Scientist: What is the target?

Colleague: PasA, a protein from Gammaproteobacteria, possibly just one domain of it. The site is a helical surface mixing nonpolar side chains with a tyrosine, acidic groups and several arginines.

Scientist: We start from a 63-residue minibinder. Here are the sequences.

Target: MTSVARTNQLLYQAELLLALGADARTEEVNRDEHATARRMALEEAALGQLELALNALLREVAEHTDLTHDDWRAWLQATSVPVAELERLRSLADDAESWLAMLLERLRALHGDEGAARREAPRRLIASAGEPTLAETLRWCHREFRALLPSLREGSSEW

Starting binder: SPKTPEEAREIFEDVLSILKKLDGSIEEEDVEWALEVVKDNFPLSEEGIEEAEKLAEEAKAAL

Predicted complex (target, then binder):
């Protein structure tokens, strides 16, 4: 399997989990406690697959270099990255308004003690003004991730 | 065993249906993504690949 195919595979797996999570949110409205736990599990699993897809993208972009990026945390701490595609991703990650900055923040929560998904009360099914749900954030990240790939890969293929 | 053209059609339509569910609409970029997903995630026969590529062209034409 190529590195490109692996990135696509992981992103598609995240897509499947997001779709299942949407179904579980419908069941949650009916006060099925297993549906709440299932929805939270599916949302965190989708986030986990997006993490794996991000790590795969970093390997894909670094494929023709001596650099090894097994994890986005190690990539963020790297001091020198002479690859234009990695610099583009780093600039995106440094933009607090970007989808990638939001993804990274959710990943920090996923790895913490409170997790990324939250139990929601019925009175709070509508997010407060200006605050998206985890599911909304992850759909945005998934779409933006997909949208980035063609232009990022065109830069690589020119060489 | 490699997916037949009929199986490839069902898979391609399912992938597009999932994208429409998540995004609300389908654009050419989504059709191209669905084609890449089908080719990358499923073992297609040569005839299955041809069918998926045909379906992608048909789907783009229908937008």
């Amino acid at each position: 399997m190529t590195s490109v195919a692996r990135t696509n595979q992981l992103l598609y797996q995240a897509e499947l989990l997001l779709a299942l999570g949407a179904d579980a949110r419908t069941e949650e409205v009916n006060r099925d406690e297993h549906a709440t736990a299932r929805r939270m599990a599916l949302e965190e699993a989708a986030l986990g697959q997006l993490e794996l897809a991000l790590n795969a993208l970093l390997r894909e972009v670094a494929e023709h270099t001596d650099l090894t990026h097994d994890d986005w945390r190690a990539w963020l701490q790297a001091t020198s990255v002479p690859v234009a595609e990695l610099e583009r991703l780093r600039s995106l990650a440094d933009d607090a308004e970007s989808w990638l900055a939001m993804l990274l923040e959710r990943l920090r929560a996923l790895h913490g003690d409170e997790g990324a998904a939250r139990r929601e009360a019925p009175r709070r099914l509508i997010a407060s003004a200006g605050e998206p749900t985890l599911a909304e954030t992850l759909r945005w990240c998934h779409r933006e991730f997909r949208a980035l790939l063609p232009s990022l890969r065109e830069g690589s293929s020119e060489w | 065993s490699p997916k037949t053209p009929e199986e490839a059609r069902e898979i391609f339509e399912d992938v597009l249906s999932i994208l429409k569910k998540l995004d609300g609409s389908i654009e050419e970029e989504d059709v191209e993504w669905a084609l890449e997903v089908v080719k990358d995630n499923f073992p297609l026969s040569e005839e299955g690949i041809e069918e998926a590529e045909k379906l992608a062209e048909e789907a783009k034409a229908a937008l």

Colleague: All the structures and binding outcomes we discuss are computed, not measured. Each step is compared with the parent, the best design so far.

Scientist: True or false: I18M, in the binder's first helix, would cost some binding.

Colleague: True, binding is predicted to fall. Ile18 rests against the target's Glu15. Methionine keeps that contact and also reaches Leu16 and Ala19, so the contacts alone don't explain the loss.

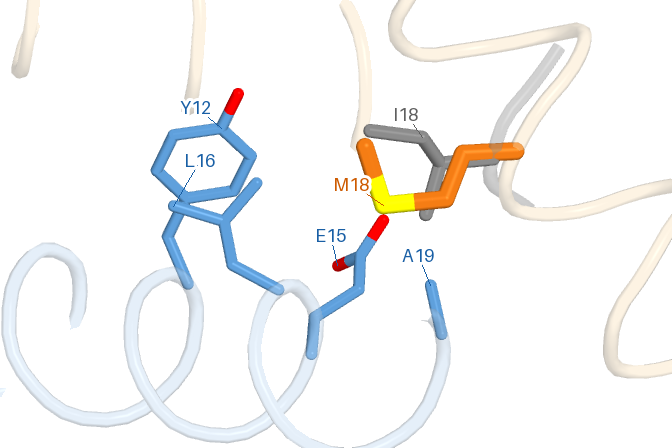
I18M near target Tyr12, Glu15, Leu16 and Ala19, with the old side chain gray, the new one orange and target residues blue. The close-ups each come from a single predicted structure, whose polar contacts are dashed; the text counts only contacts that most of the models share.

Scientist: Imagine the parent with only D40S, in the second helix. How would affinity compare?

Colleague: Predicted affinity is higher, so this becomes the parent. Asp40 touches the target's Ala5 and hydrogen-bonds to its Asn8, while serine keeps only the Ala5 contact. Perhaps a small, neutral side chain is easier to bury here than a carboxylate.

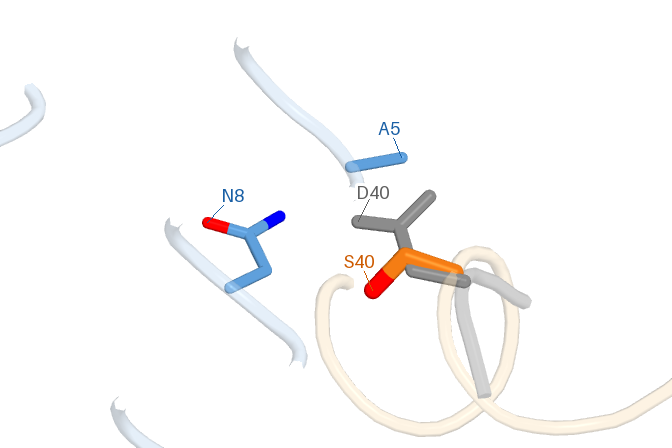
D40S beside target Ala5 and Asn8.

Scientist: Should I prioritize L19K with E27D?

Colleague: No, predicted binding falls. Leu19 in the first helix lies against the target's Glu15, whereas lysine puts a positive charge near its Arg143 and Arg146. The binder's loop residue 27 keeps its salt bridge to Arg143, but its Asp23 loses the one to Arg146. Repulsion is plausible, though neither substitution is isolated.

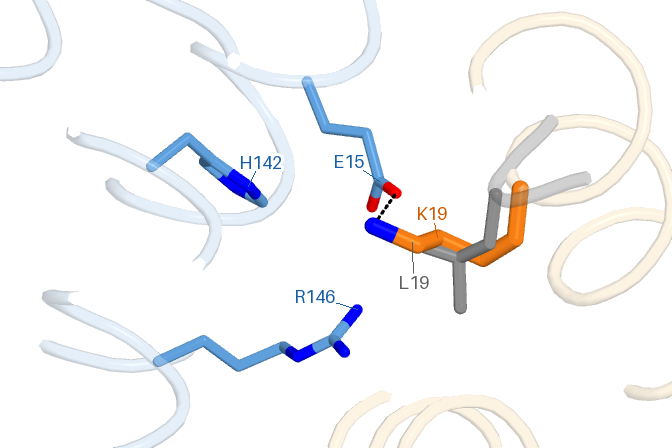
L19K with target Glu15, His142 and Arg146.

Scientist: True or false: K21P with E29P would weaken binding.

Colleague: False, predicted binding is retained, and the parent stays. Lys21 in the first helix loses its salt bridge to the target's Asp23, and position 29 in the second loses a faint contact with the target's Ala147. The binder's Glu27 also lets go of Arg143, while its Glu36 gains a hydrogen bond to Asn8. Those bridges may be dispensable, or the changes may offset each other.

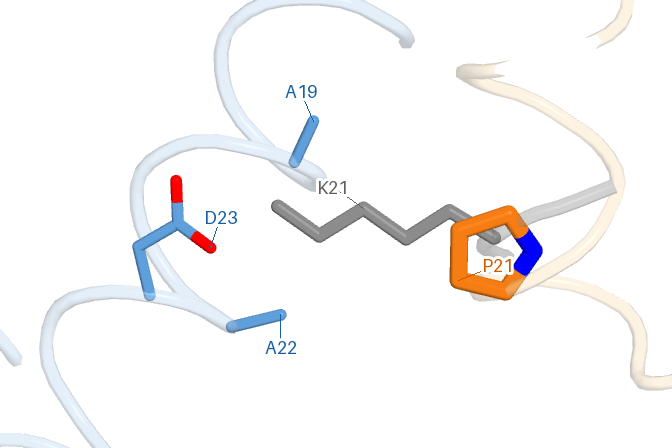
K21P near target Ala19, Ala22 and Asp23.

Scientist: How would a version with L19F and F42Y compare?

Colleague: Its predicted affinity is far lower. Phe19 only grazes the target's Glu15, and loop residue 42 trades packing against the target's Tyr12 for a hydrogen bond. The binder's Ile18 also loses Glu15, and its Asp23 loses Arg146. The bulky ring at 19 may disturb its neighbors, but this pair can't establish that.

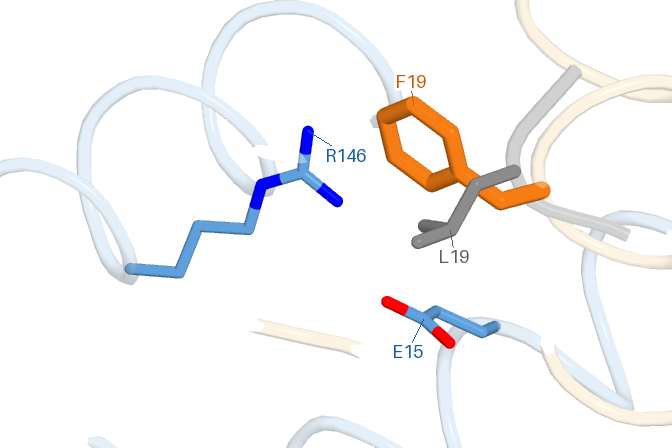
L19F with target Glu15 and Arg146.

Scientist: Is D23N worth prioritizing?

Colleague: No, computed binding drops. The binder's Asp23, in the first helix, forms salt bridges with the target's Arg143 and Arg146. Asparagine is similar in size but uncharged. It makes no lasting contact and the binder sits differently, suggesting that the charge helps position it.

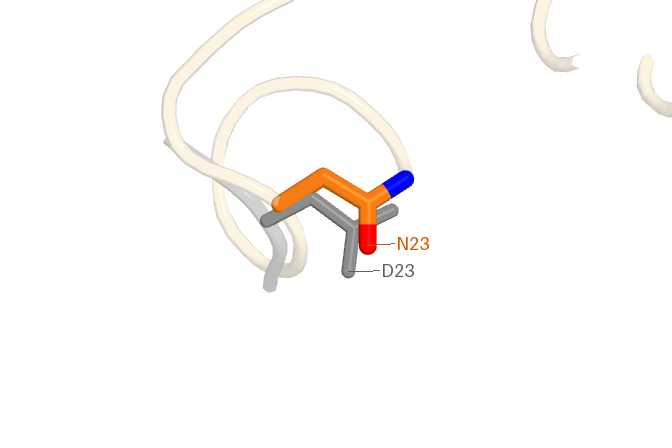
D23N, with the old binder overlaid on the new pose and no target residue close enough to draw.

Scientist: True or false: L22A would cost binding.

Colleague: True, and the predicted loss is large. Leu22 in the first helix nestles among the target's Glu15, Leu18, Ala19 and Arg139. With alanine, no reliable bound arrangement emerges, probably because a methyl group cannot fill that space.

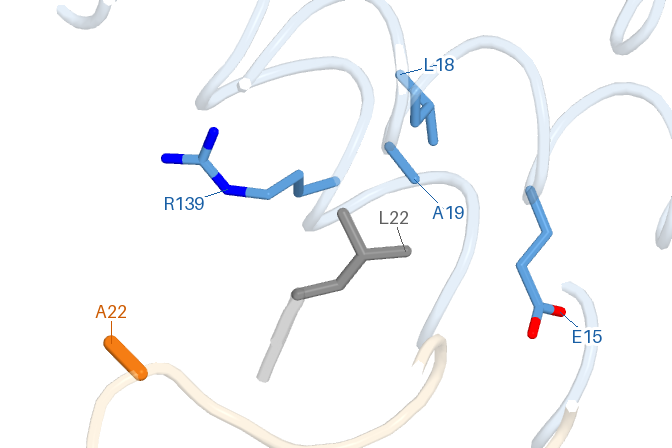
L22A overlaid on the parent's pose, with target Glu15, Leu18, Ala19 and Arg139.

Scientist: Suppose the only change is E29I. What happens to affinity?

Colleague: It is predicted to rise, giving us a new parent. Glu29 merely brushes the target's Ala147, while isoleucine packs against it, and a nonpolar partner likely suits that methyl group. The binder's Glu36 also gains a hydrogen bond to Asn8, though that appeared with the proline pair too, without a net benefit.

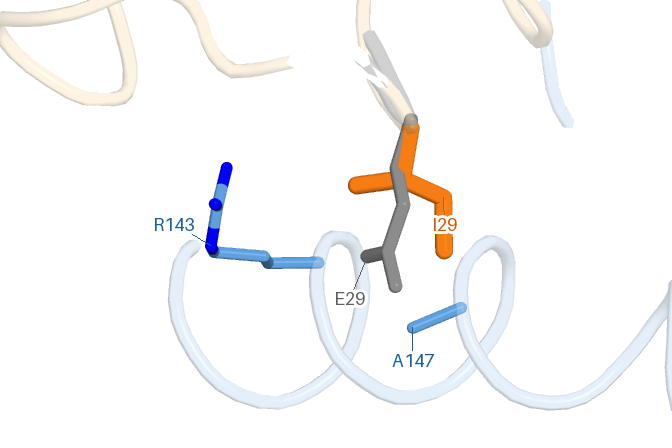
E29I beside target Arg143 and Ala147.

Scientist: Should I put K21A with V37G high on my list?

Colleague: No, predicted binding falls sharply, and the binder's placement becomes uncertain. In the parent, Lys21 pairs with the target's Asp23, and Val37 in the second helix rests on its Tyr12. Glycine removes that packing and tends to destabilize helices. Since an earlier variant tolerates losing Lys21, I suspect V37G, without proof.

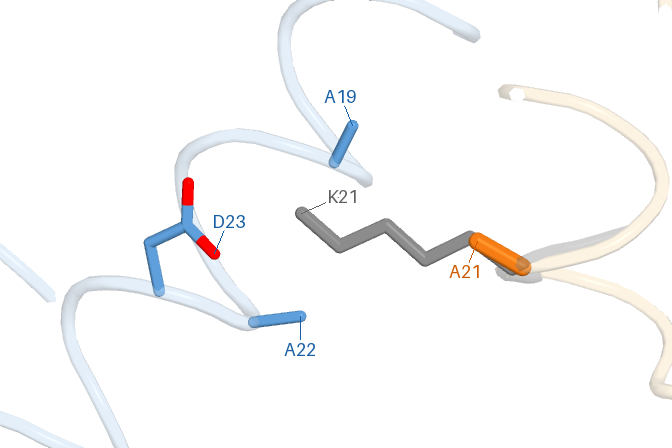
K21A near target Ala19, Ala22 and Asp23.

Scientist: True or false: E27L would give up some binding.

Colleague: False, predicted binding holds, and we keep the parent. Glu27 in the loop forms a salt bridge with the target's Arg143, which leucine hardly reaches. That bridge seems to contribute little.

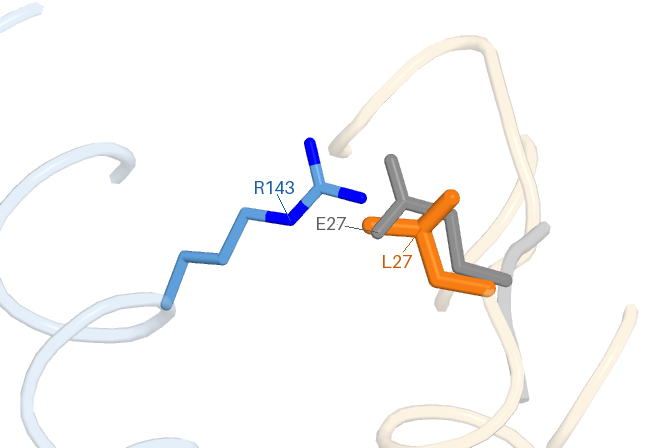
E27L beside target Arg143.

Scientist: Imagine just K54R, in the third helix. How does it compare?

Colleague: Predicted affinity is roughly unchanged, so it isn't carried forward. Neither side chain makes lasting contact with the target, and the positive charge is preserved.

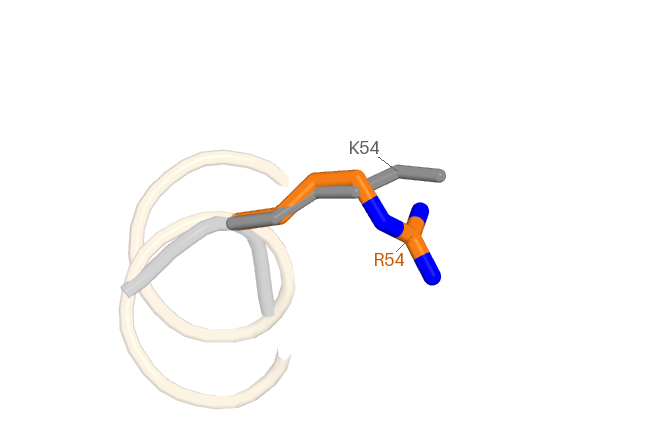
K54R, with no target residue close enough to draw.

Scientist: Would you prioritize K21L with N41F?

Colleague: No, expected binding is far weaker. Leu21 swaps the bridge to the target's Asp23 for a slight touch on its Ala19. In the second helix, Phe41 keeps asparagine's contacts with the target's Gln9 and Tyr12 and adds Asn8. However, the binder's Trp33 shifts from Leu149 toward Tyr12, its Ser40 leaves Ala5, and its Phe42 leaves Tyr12. Crowding by the new ring could explain this, although both substitutions are present.

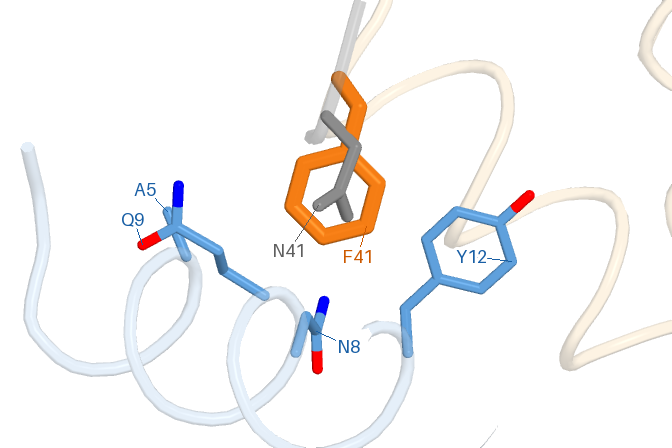
N41F among target Ala5, Asn8, Gln9 and Tyr12.

Scientist: True or false: I18K would reduce binding.

Colleague: True, by a wide predicted margin. The binder's residue 18 leaves the target's Glu15 for its Leu16. Despite its positive charge, lysine forms no salt bridge with Glu15, so it may bring a charge into the interface without a polar partner.

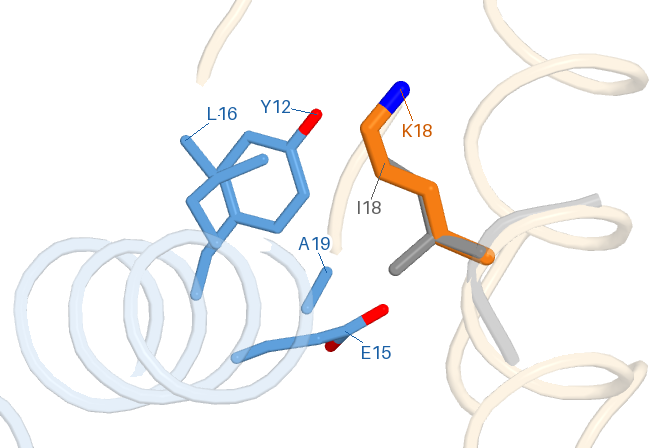
I18K with target Tyr12, Glu15, Leu16 and Ala19.

Scientist: Picture the parent with D30F. Where would its affinity stand?

Colleague: Far lower in the predictions, with no dependable docking arrangement. Asp30 in the second helix forms salt bridges with the target's Arg143 and Arg146. Phenylalanine removes the charge and adds bulk, and either could matter.

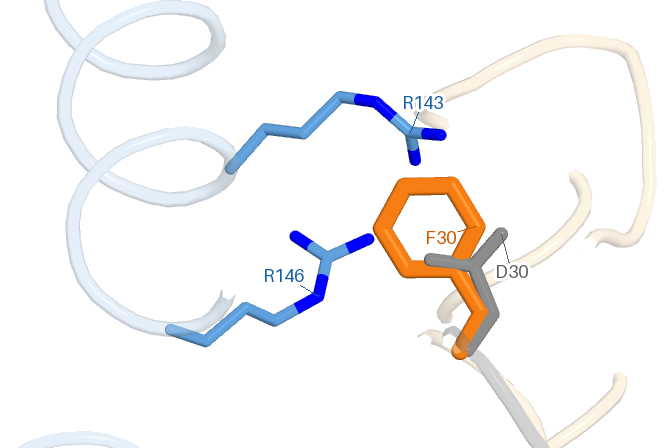
D30F overlaid on the parent's pose, with target Arg143 and Arg146.

Scientist: Should I prioritize F42Y alone?

Colleague: There's no particular reason to, as predicted binding is unchanged and the parent stays. Tyr42 keeps the packing against the target's Tyr12 and adds a hydrogen bond, while the binder's Glu36 loses Asn8 and its Ser40 loses Ala5. This points toward L19F as the problem in the earlier pair, though the parent has since changed.

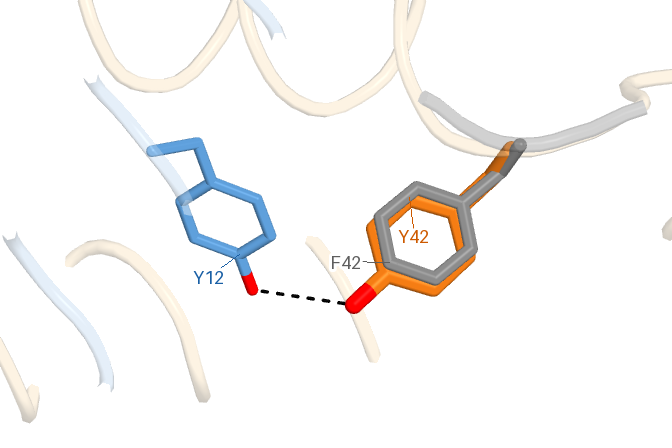
F42Y beside target Tyr12.

Scientist: True or false: L22F would lose binding.

Colleague: True, the modelled loss is large. In this parent, Leu22 contacts the target's Leu18 and Arg139. Phenylalanine keeps both and adds Ala19, so lost contacts aren't the explanation. With alanine also faring badly, the space seems to need leucine's size and shape.

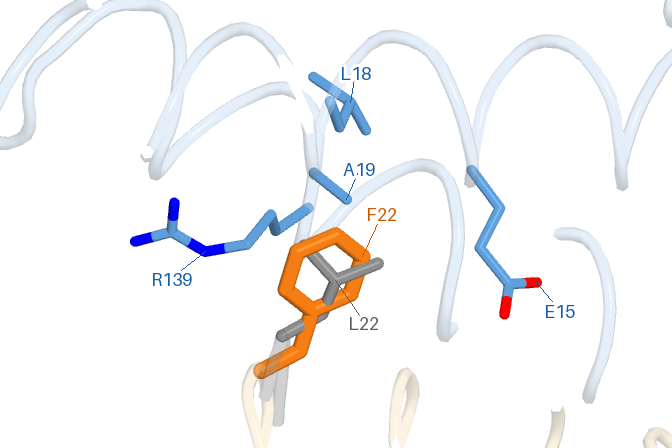
L22F among target Glu15, Leu18, Ala19 and Arg139.

Scientist: How would a binder differing only by I18R compare?

Colleague: Its predicted affinity is comparable, so the parent stands. Arginine gives up the target's Glu15, lies against its Leu16 and Ala19, and hydrogen-bonds to its Tyr12. That bond, which neither lysine nor methionine makes, may compensate for losing isoleucine's fit.

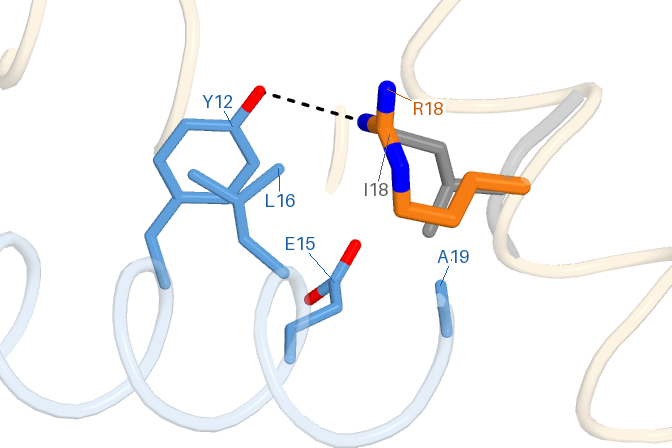
I18R with target Tyr12, Glu15, Leu16 and Ala19.

Scientist: Does W33Y with V37A deserve priority?

Colleague: No, predicted binding drops steeply. Trp33 in the second helix spans the target's Asn8, Leu11, Arg146 and Leu149 and hydrogen-bonds to its Glu15. Tyrosine keeps that bond and Arg146, but trades the others for packing against Glu15 and His142. Ala37 still touches the target's Tyr12. Both side chains shrink, probably loosening the fit, and their effects can't be separated.

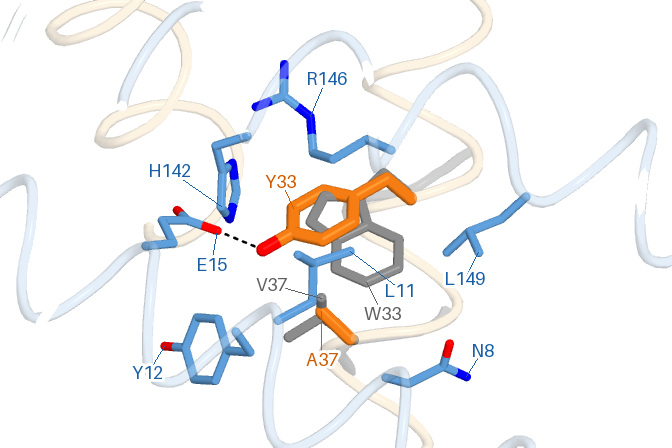
W33Y and V37A with target Asn8, Leu11, Tyr12, Glu15, His142, Arg146 and Leu149.

Scientist: True or false: V15H with N41A would cost binding.

Colleague: False, predicted binding rises greatly, and this becomes the parent. In the first helix, His15 keeps valine's contact with the target's Tyr12 and adds packing and a hydrogen bond to its Glu15. Ala41 keeps the target's Gln9 but releases Tyr12, and the binder's Glu36 gains a salt bridge to Arg153. Histidine plausibly suits an aromatic ring next to a carboxylate, but the credit belongs to the pair.

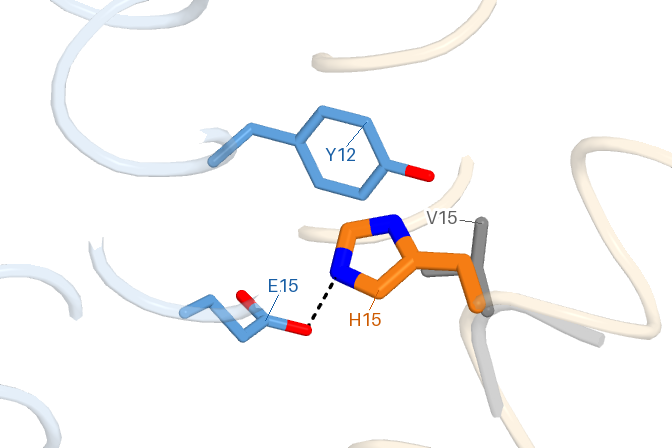
V15H beside target Tyr12 and Glu15.

Scientist: Which design is best overall?

Colleague: That one, carrying V15H, E29I, D40S and N41A. It is predicted to bind far better than the start, with a confidently modelled interface in which Ser40 now also hydrogen-bonds to the target's Asn8.

Final binder: SPKTPEEAREIFEDHLSILKKLDGSIEEIDVEWALEVVKSAFPLSEEGIEEAEKLAEEAKAAL

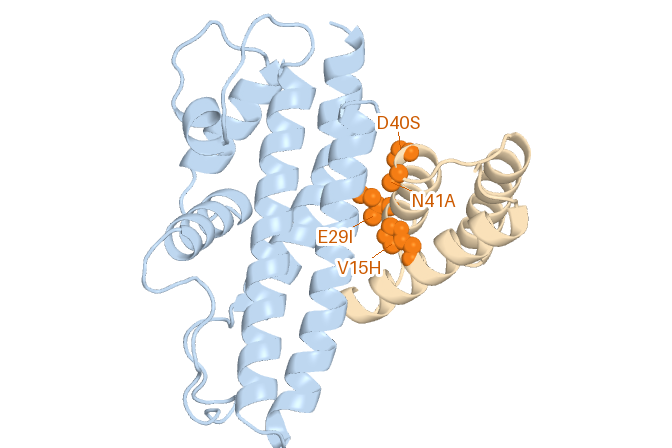
The final complex, with the target pale blue, the binder pale orange and side chains that differ from the start as orange spheres.

Scientist: So what does this target want from a binder?

Colleague: The predictions favor well-fitted nonpolar side chains: Leu22 against the target's Leu18 and Arg139, Ile29 against its Ala147, and Ile18 and Leu19 against its Glu15. They favor the acidic binder residues Asp23 and Asp30 facing the target's Arg146, and a small serine at 40.

From paired substitutions, and so less certainly, they favor His15 together with Ala41, Trp33 reaching the target's Leu11 and Leu149, and Val37 on its Tyr12. Binder position 42 accepts phenylalanine or tyrosine, 27 and 54 tolerate the changes tried, and 18 accepts arginine.

They argue against removing the charge at 23 or 30, shrinking or enlarging Leu22, and putting methionine or lysine at 18. More tentatively, they disfavor lysine or phenylalanine at 19, a bulky ring at 41, and smaller side chains at 33 and 37.